# Changing a nanobody against the Smr domain of MutS2

The target was the Smr domain of the endonuclease MutS2 from Streptococcus thermophilus. The site considered here comprises a helix, a short loop and the strand that follows.

Target sequence: LDLRGKRYEEAMQELDAFIDQALLNNMSQVEIIHGIGTGVIRDAVTKYLRRHRHVKNFEYAPQSAGGSGCTIATLG

Starting nanobody: QVQLQESGGGLVQAGGSLRLSCAASGSLSSLTLMGWYRQAPGKQRELVAVIVHGIRAYADSVKGRFTISRDNAKNTVYLQMDSLRPEDTAVYYCNAANLYNLRIQYWGQGTQVTVSS

The predicted pose of the binder on its target:
Amino acid sequence: LDLRGKRYEEAMQELDAFIDQALLNNMSQVEIIHGIGTGVIRDAVTKYLRRHRHVKNFEYAPQSAGGSGCTIATLG
Amino acid sequence: QVQLQESGGGLVQAGGSLRLSCAASGSLSSLTLMGWYRQAPGKQRELVAVIVHGIRAYADSVKGRFTISRDNAKNTVYLQMDSLRPEDTAVYYCNAANLYNLRIQYWGQGTQVTVSS
Repeated sequence: LDLRGKRYEEAMQELDAFIDQALLNNMSQVEIIHGIGTGVIRDAVTKYLRRHRHVKNFEYAPQSAGGSGCTIATLG
Repeated sequence: QVQLQESGGGLVQAGGSLRLSCAASGSLSSLTLMGWYRQAPGKQRELVAVIVHGIRAYADSVKGRFTISRDNAKNTVYLQMDSLRPEDTAVYYCNAANLYNLRIQYWGQGTQVTVSS
């Protein structure tokens, strides 16, 4: 739990900082490789993307590109 | 104290593919953001792709055609460029930076990519 909690918080901080850099550089697509695991990180990523005002859309990658272990977000 | 060496550039026909490599050496522990920029003649340098661990982002002009990846064991970042177009012609630069403090960053010397029609 403690190791997972630390990884969870660090992962979400990195995602947030990365999205900020992507927006500042006018990047339109972000691929987030989170894996499936217990689903904690994946669910957190989904929740974060759903509420972010500059994320237009997101969906899992095609099966050939990672499937539900990878989320592709479109920024706007 | 950090050196980035690009390779893999060259001349390729439109529709072709190239894979760029950037080998990093030196003290890299705080340089978690790596990426590729490009600069065509007469244009400003633009960010093409960036990666932090398993998180990747792409410029709209290259999404679906370029793939950035990183081999942590070799401290090497790659840019796979498919379906190349003449407008992709540019000098491509590797960049390594601290995600939280962009004043801490390093650049490679650049590698030329030329796409002929």

Residues are numbered sequentially along each chain, without an antibody numbering scheme. All structures and binding effects described here were computed, not measured.

Each candidate carried changes to the nanobody and was compared with the parent sequence, the best design up to that point. The first parent sequence was the starting nanobody, which could not be placed reliably on the target.

## L33P

Predicted binding was reduced by L33P in CDR1. Proline restricts the backbone and removes an amide hydrogen, but with no dependable model of either complex, the cause remained unknown.

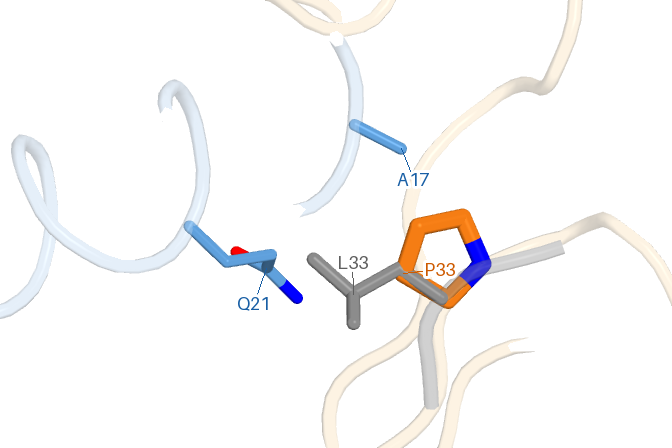
L33P near target A17 and Q21, with the old binder laid onto the new pose; in close-ups, old side chains are gray, new ones orange and target residues blue. These views use one predicted model apiece and draw its polar contacts as dashes; the text follows the consensus of the predictions, so the two can differ.

## L33H

The L33H candidate was expected to be a weaker binder. A polar ring replaced the hydrophobic leucine, and the nanobody's placement stayed too uncertain to show why this mattered.

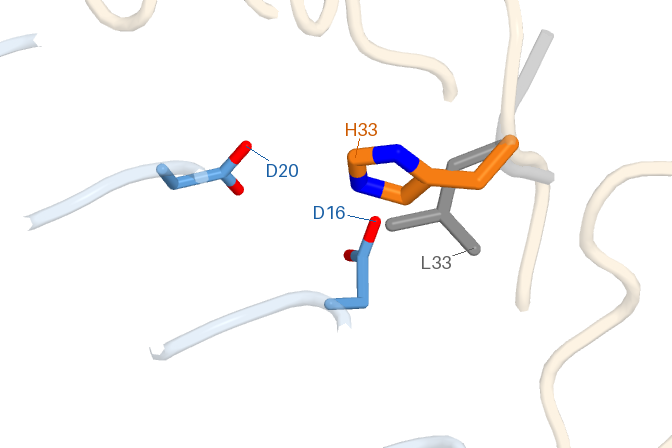
L33H near target D16 and D20, with the old binder laid onto the new pose.

## A57W+Y58Q

Together, A57W+Y58Q in CDR2 were predicted to destabilize the complex. One change added considerable bulk and the other removed an aromatic ring. No trustworthy pose emerged, and their effects could not be separated.

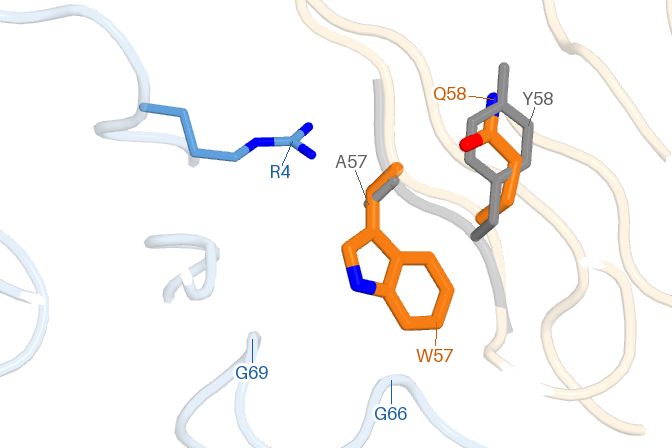
A57W+Y58Q near target R4, G66 and G69, with the old binder laid onto the new pose.

## A57Y+L99Y

With A57Y+L99Y, predicted binding was reduced. Large aromatic side chains entered both CDR2 and CDR3, but the binding mode remained unresolved and offered no contacts to interpret.

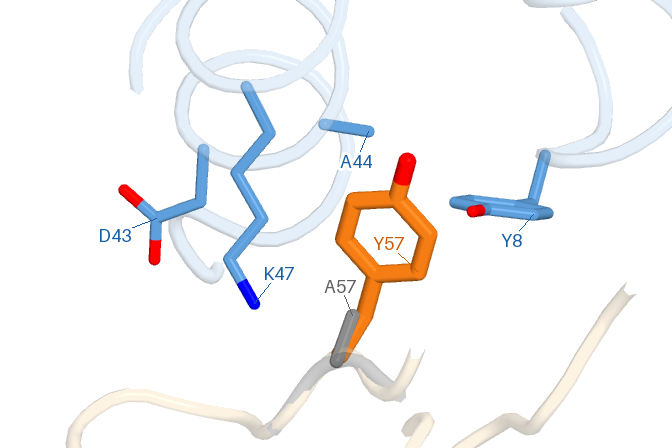
A57Y near target Y8, D43, A44 and K47, with the old binder laid onto the new pose.

## L99S

L99S was expected to make a weaker binder. Serine offers much less nonpolar surface than leucine, although the uncertain models could not tie the result to lost packing.

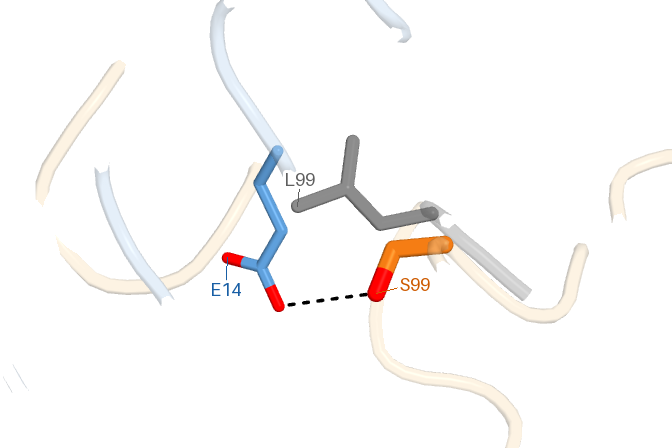
L99S near target E14, with the old binder laid onto the new pose.

## G54S

The CDR2 change G54S was predicted to destabilize the complex. Glycine permits backbone turns that other residues adopt less easily, but without a reliable pose this explanation was speculative.

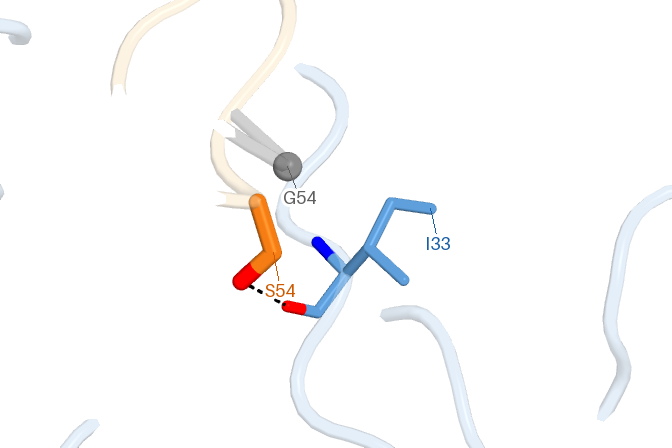
G54S beside target I33.

## R56K

Predicted binding was reduced with R56K. This CDR2 change kept the positive charge while giving up arginine's broad hydrogen-bonding group. The nanobody still had no convincing position on the target, and the starting design remained the parent sequence.

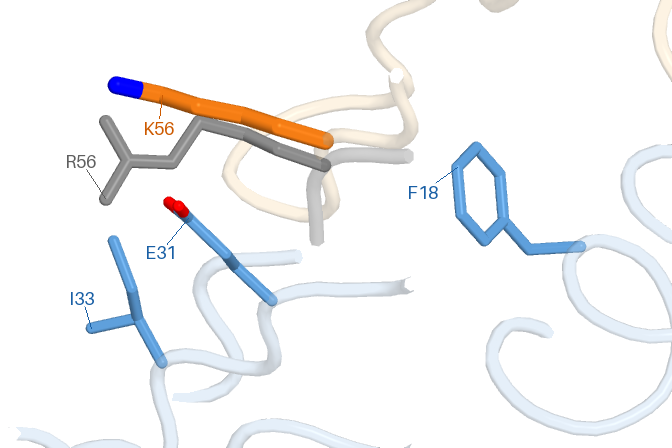
R56K with target F18, E31 and I33.

## Y58F

The Y58F candidate was expected to be a much stronger binder, and it became the parent sequence. Removing a hydroxyl from this CDR2 ring gave a confidently modelled complex, with F58 lightly touching target M27, Q29 and E31. Phenylalanine may be easier to shield from water against the strand, but such faint contacts did not explain so large a gain.

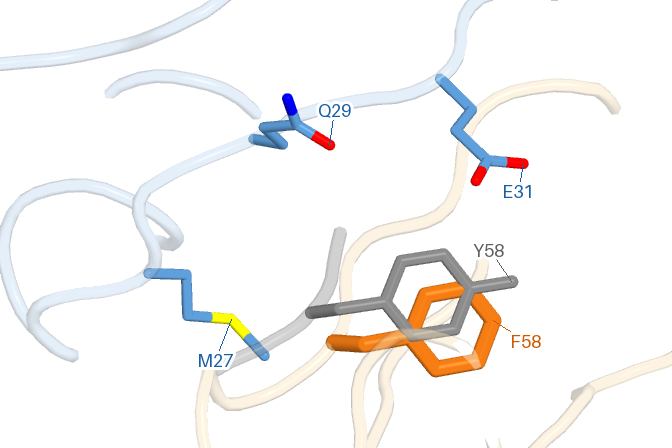
Y58F with target M27, Q29 and E31.

## T32I

T32I in CDR1 improved predicted binding and was carried forward. Threonine had only grazed target E14, whereas isoleucine packed against it, while the nanobody's H53 stopped packing there. Glutamate has nonpolar carbons beneath its charged tip, which plausibly suited the larger, more hydrophobic side chain.

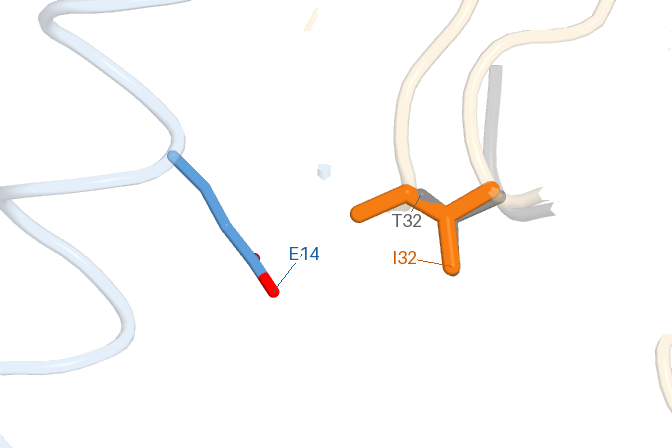
T32I beside target E14.

## H53V

H53V was predicted to destabilize the complex severely. In the parent sequence, this CDR2 histidine had hydrogen-bonded to target E14 and rested against L1 and K6. Valine's side chain cannot form that bond, which may be why the candidate could no longer be placed reliably.

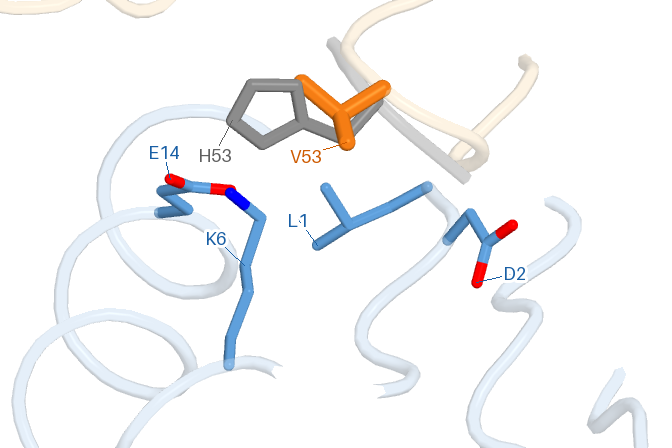
H53V with target L1, D2, K6 and E14.

## A57L

Predicted binding was sharply reduced by A57L. The alanine had nestled against target F18, M27 and V30, where helix, loop and strand meet, and leucine left no dependable pose. Although these neighbours are hydrophobic, the space probably had room for little more than a methyl group.

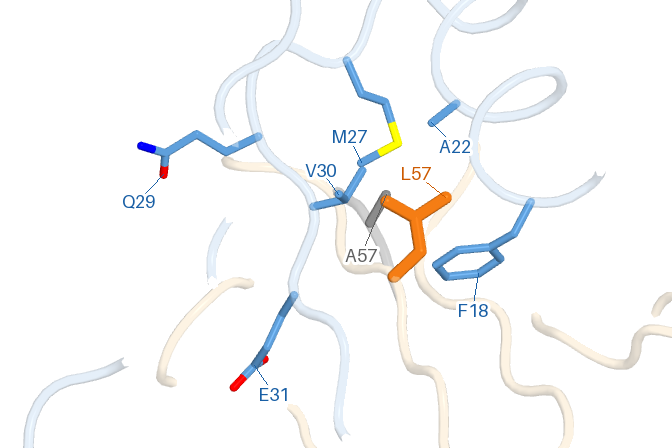
A57L with target F18, A22, M27, Q29, V30 and E31.

## I55L+L102T

The candidate with I55L+L102T was expected to be a stronger binder and became the parent sequence. In CDR2, L55 kept isoleucine's packing against target L15, F18 and I32 and also reached E14. In CDR3, T102 only brushed target Q21, against which leucine had packed.

The interface shifted elsewhere too. The nanobody's F58 gained backbone-to-backbone hydrogen bonds with target S28 and Q29, and its H53 packed on E14 again. Meanwhile, nanobody I32 stopped packing on target E14, V50 stopped packing on target M27, and R56 lost a salt bridge to target E31. Leucine's different branching may have seated CDR2 better along the strand, but neither change was tested alone.

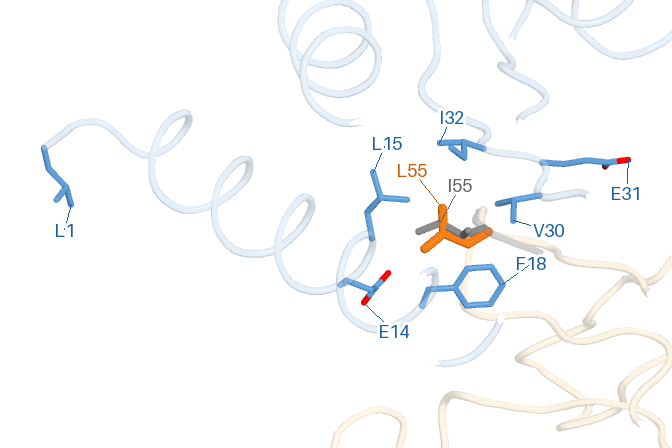
I55L with target L1, E14, L15, F18, V30, E31 and I32.

## L55I+F58Y

Restoring two starting residues with L55I+F58Y was predicted to destabilize the complex. I55 packed only on target L15 and F18, losing E14 and the target's I32. Y58 merely skimmed target M27, Q29 and E31, without the backbone bonds F58 had made. The nanobody's D60 also lost its packing and a backbone hydrogen bond with target S28, and H53 stopped packing on target E14.

Nanobody I32, V50 and R56 regained their earlier contacts, including the salt bridge, yet this did not compensate. The comparison suggested that backbone pairing with the strand mattered more, though it could not apportion the loss between the two changes.

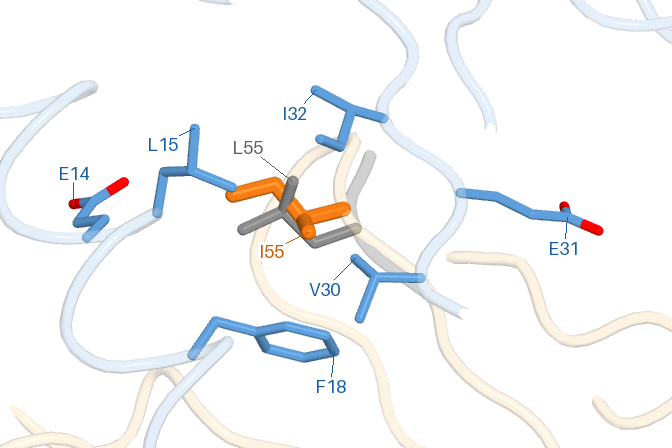
L55I with target E14, L15, F18, V30, E31 and I32.

## L33R+L99A

L33R+L99A was expected to give a far weaker binder. Both leucines had lain against the target helix, L33 on F18 and L99 on E14 and A17, and the candidate had no reliable pose. Placing a charge beside the phenylalanine, shrinking the side chain at 99, or both could have been responsible.

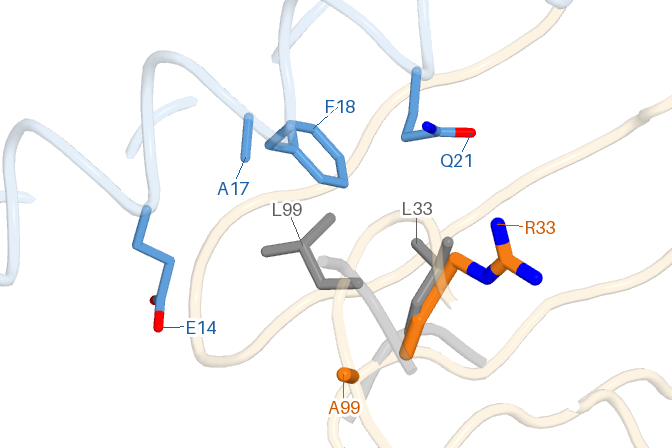
L33R+L99A with target E14, A17, F18 and Q21, with the variant laid onto the earlier design's pose.

## L99Y

On its own, L99Y greatly reduced predicted binding. Leucine had packed against target E14 and A17, whereas with tyrosine the placement became uncertain. The long, rigid ring may have fitted poorly against the helix. Serine and alanine had also fared badly here, the latter alongside another change, consistent with a preference for a medium-sized aliphatic residue.

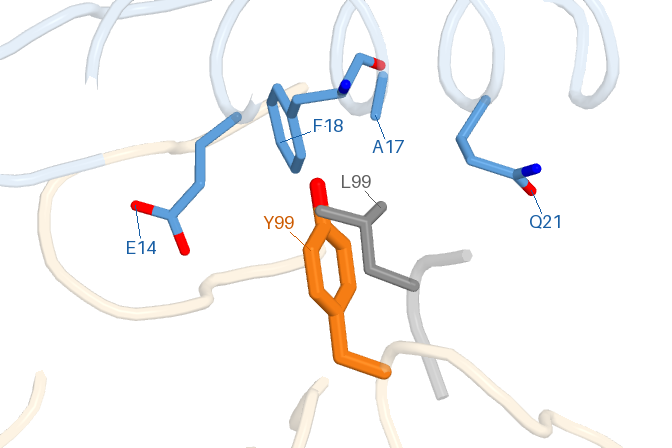
L99Y with target E14, A17, F18 and Q21.

## A57P+A59P

A57P+A59P was predicted to destabilize the complex strongly. A57 had packed against target F18, M27 and V30, while A59 had lightly touched M27 and S28. No credible pose survived. Prolines on both sides of F58 probably distorted the CDR2 backbone that paired with the target strand, although either might have sufficed.

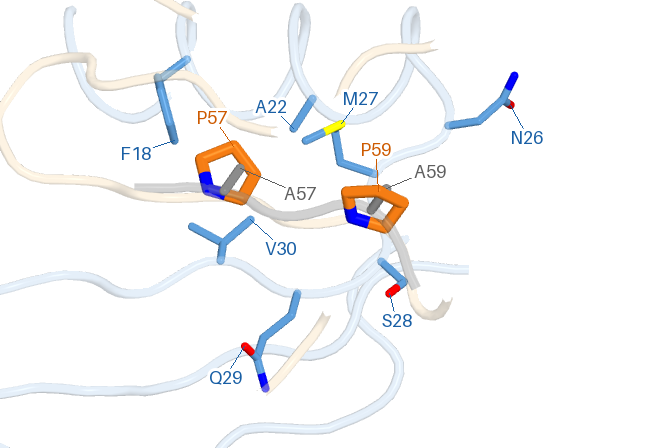
A57P+A59P with target F18, A22, N26, M27, S28, Q29 and V30, with the variant laid onto the earlier design's pose.

## The resulting design

The best design carried T32I+I55L+Y58F+L102T. It was expected to be a much stronger binder than the starting nanobody, and its interface was modelled with confidence.

Final sequence: QVQLQESGGGLVQAGGSLRLSCAASGSLSSLILMGWYRQAPGKQRELVAVIVHGLRAFADSVKGRFTISRDNAKNTVYLQMDSLRPEDTAVYYCNAANLYNTRIQYWGQGTQVTVSS

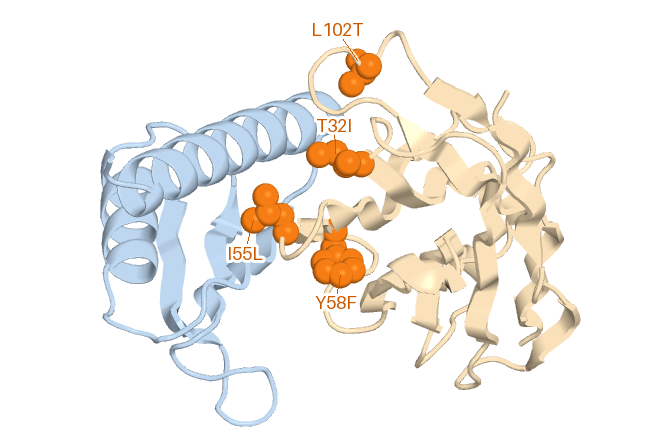
The whole final complex, with the target pale blue, the binder pale orange and side chains that differ from the start as orange spheres.

## What this target wants from a binder

The predictions favor a CDR2 that pairs with the target strand through its backbone. Nanobody G54 bonded to target I33, R56 to E31, and F58 to S28 and Q29. The framework extended this surface, with D60 hydrogen-bonding to target S28, K63 packing on Q29, and L47 on N25 and M27.

They also favor closely fitted hydrophobic side chains around target F18, supplied by nanobody L33, V50, V52, L55 and A57. Position 57 appeared to need a small residue, and leucine at 55 with phenylalanine at 58 was the preferred combination. Along the helix, the models favor a hydrogen-bonding side chain at 53, here histidine, facing target E14, and leucine at 99 against E14 and A17, with nanobody Y100 also resting on A17. Isoleucine at 32 helped when introduced, although its packing did not persist, and the separate value of T102 remained unknown.

The predictions argue against bulk at 57, prolines flanking 58, valine at 53, and polar, charged or aromatic replacements for the leucines at 33 and 99. They also caution against keeping the salt bridge to target E31 at the expense of backbone pairing with the strand.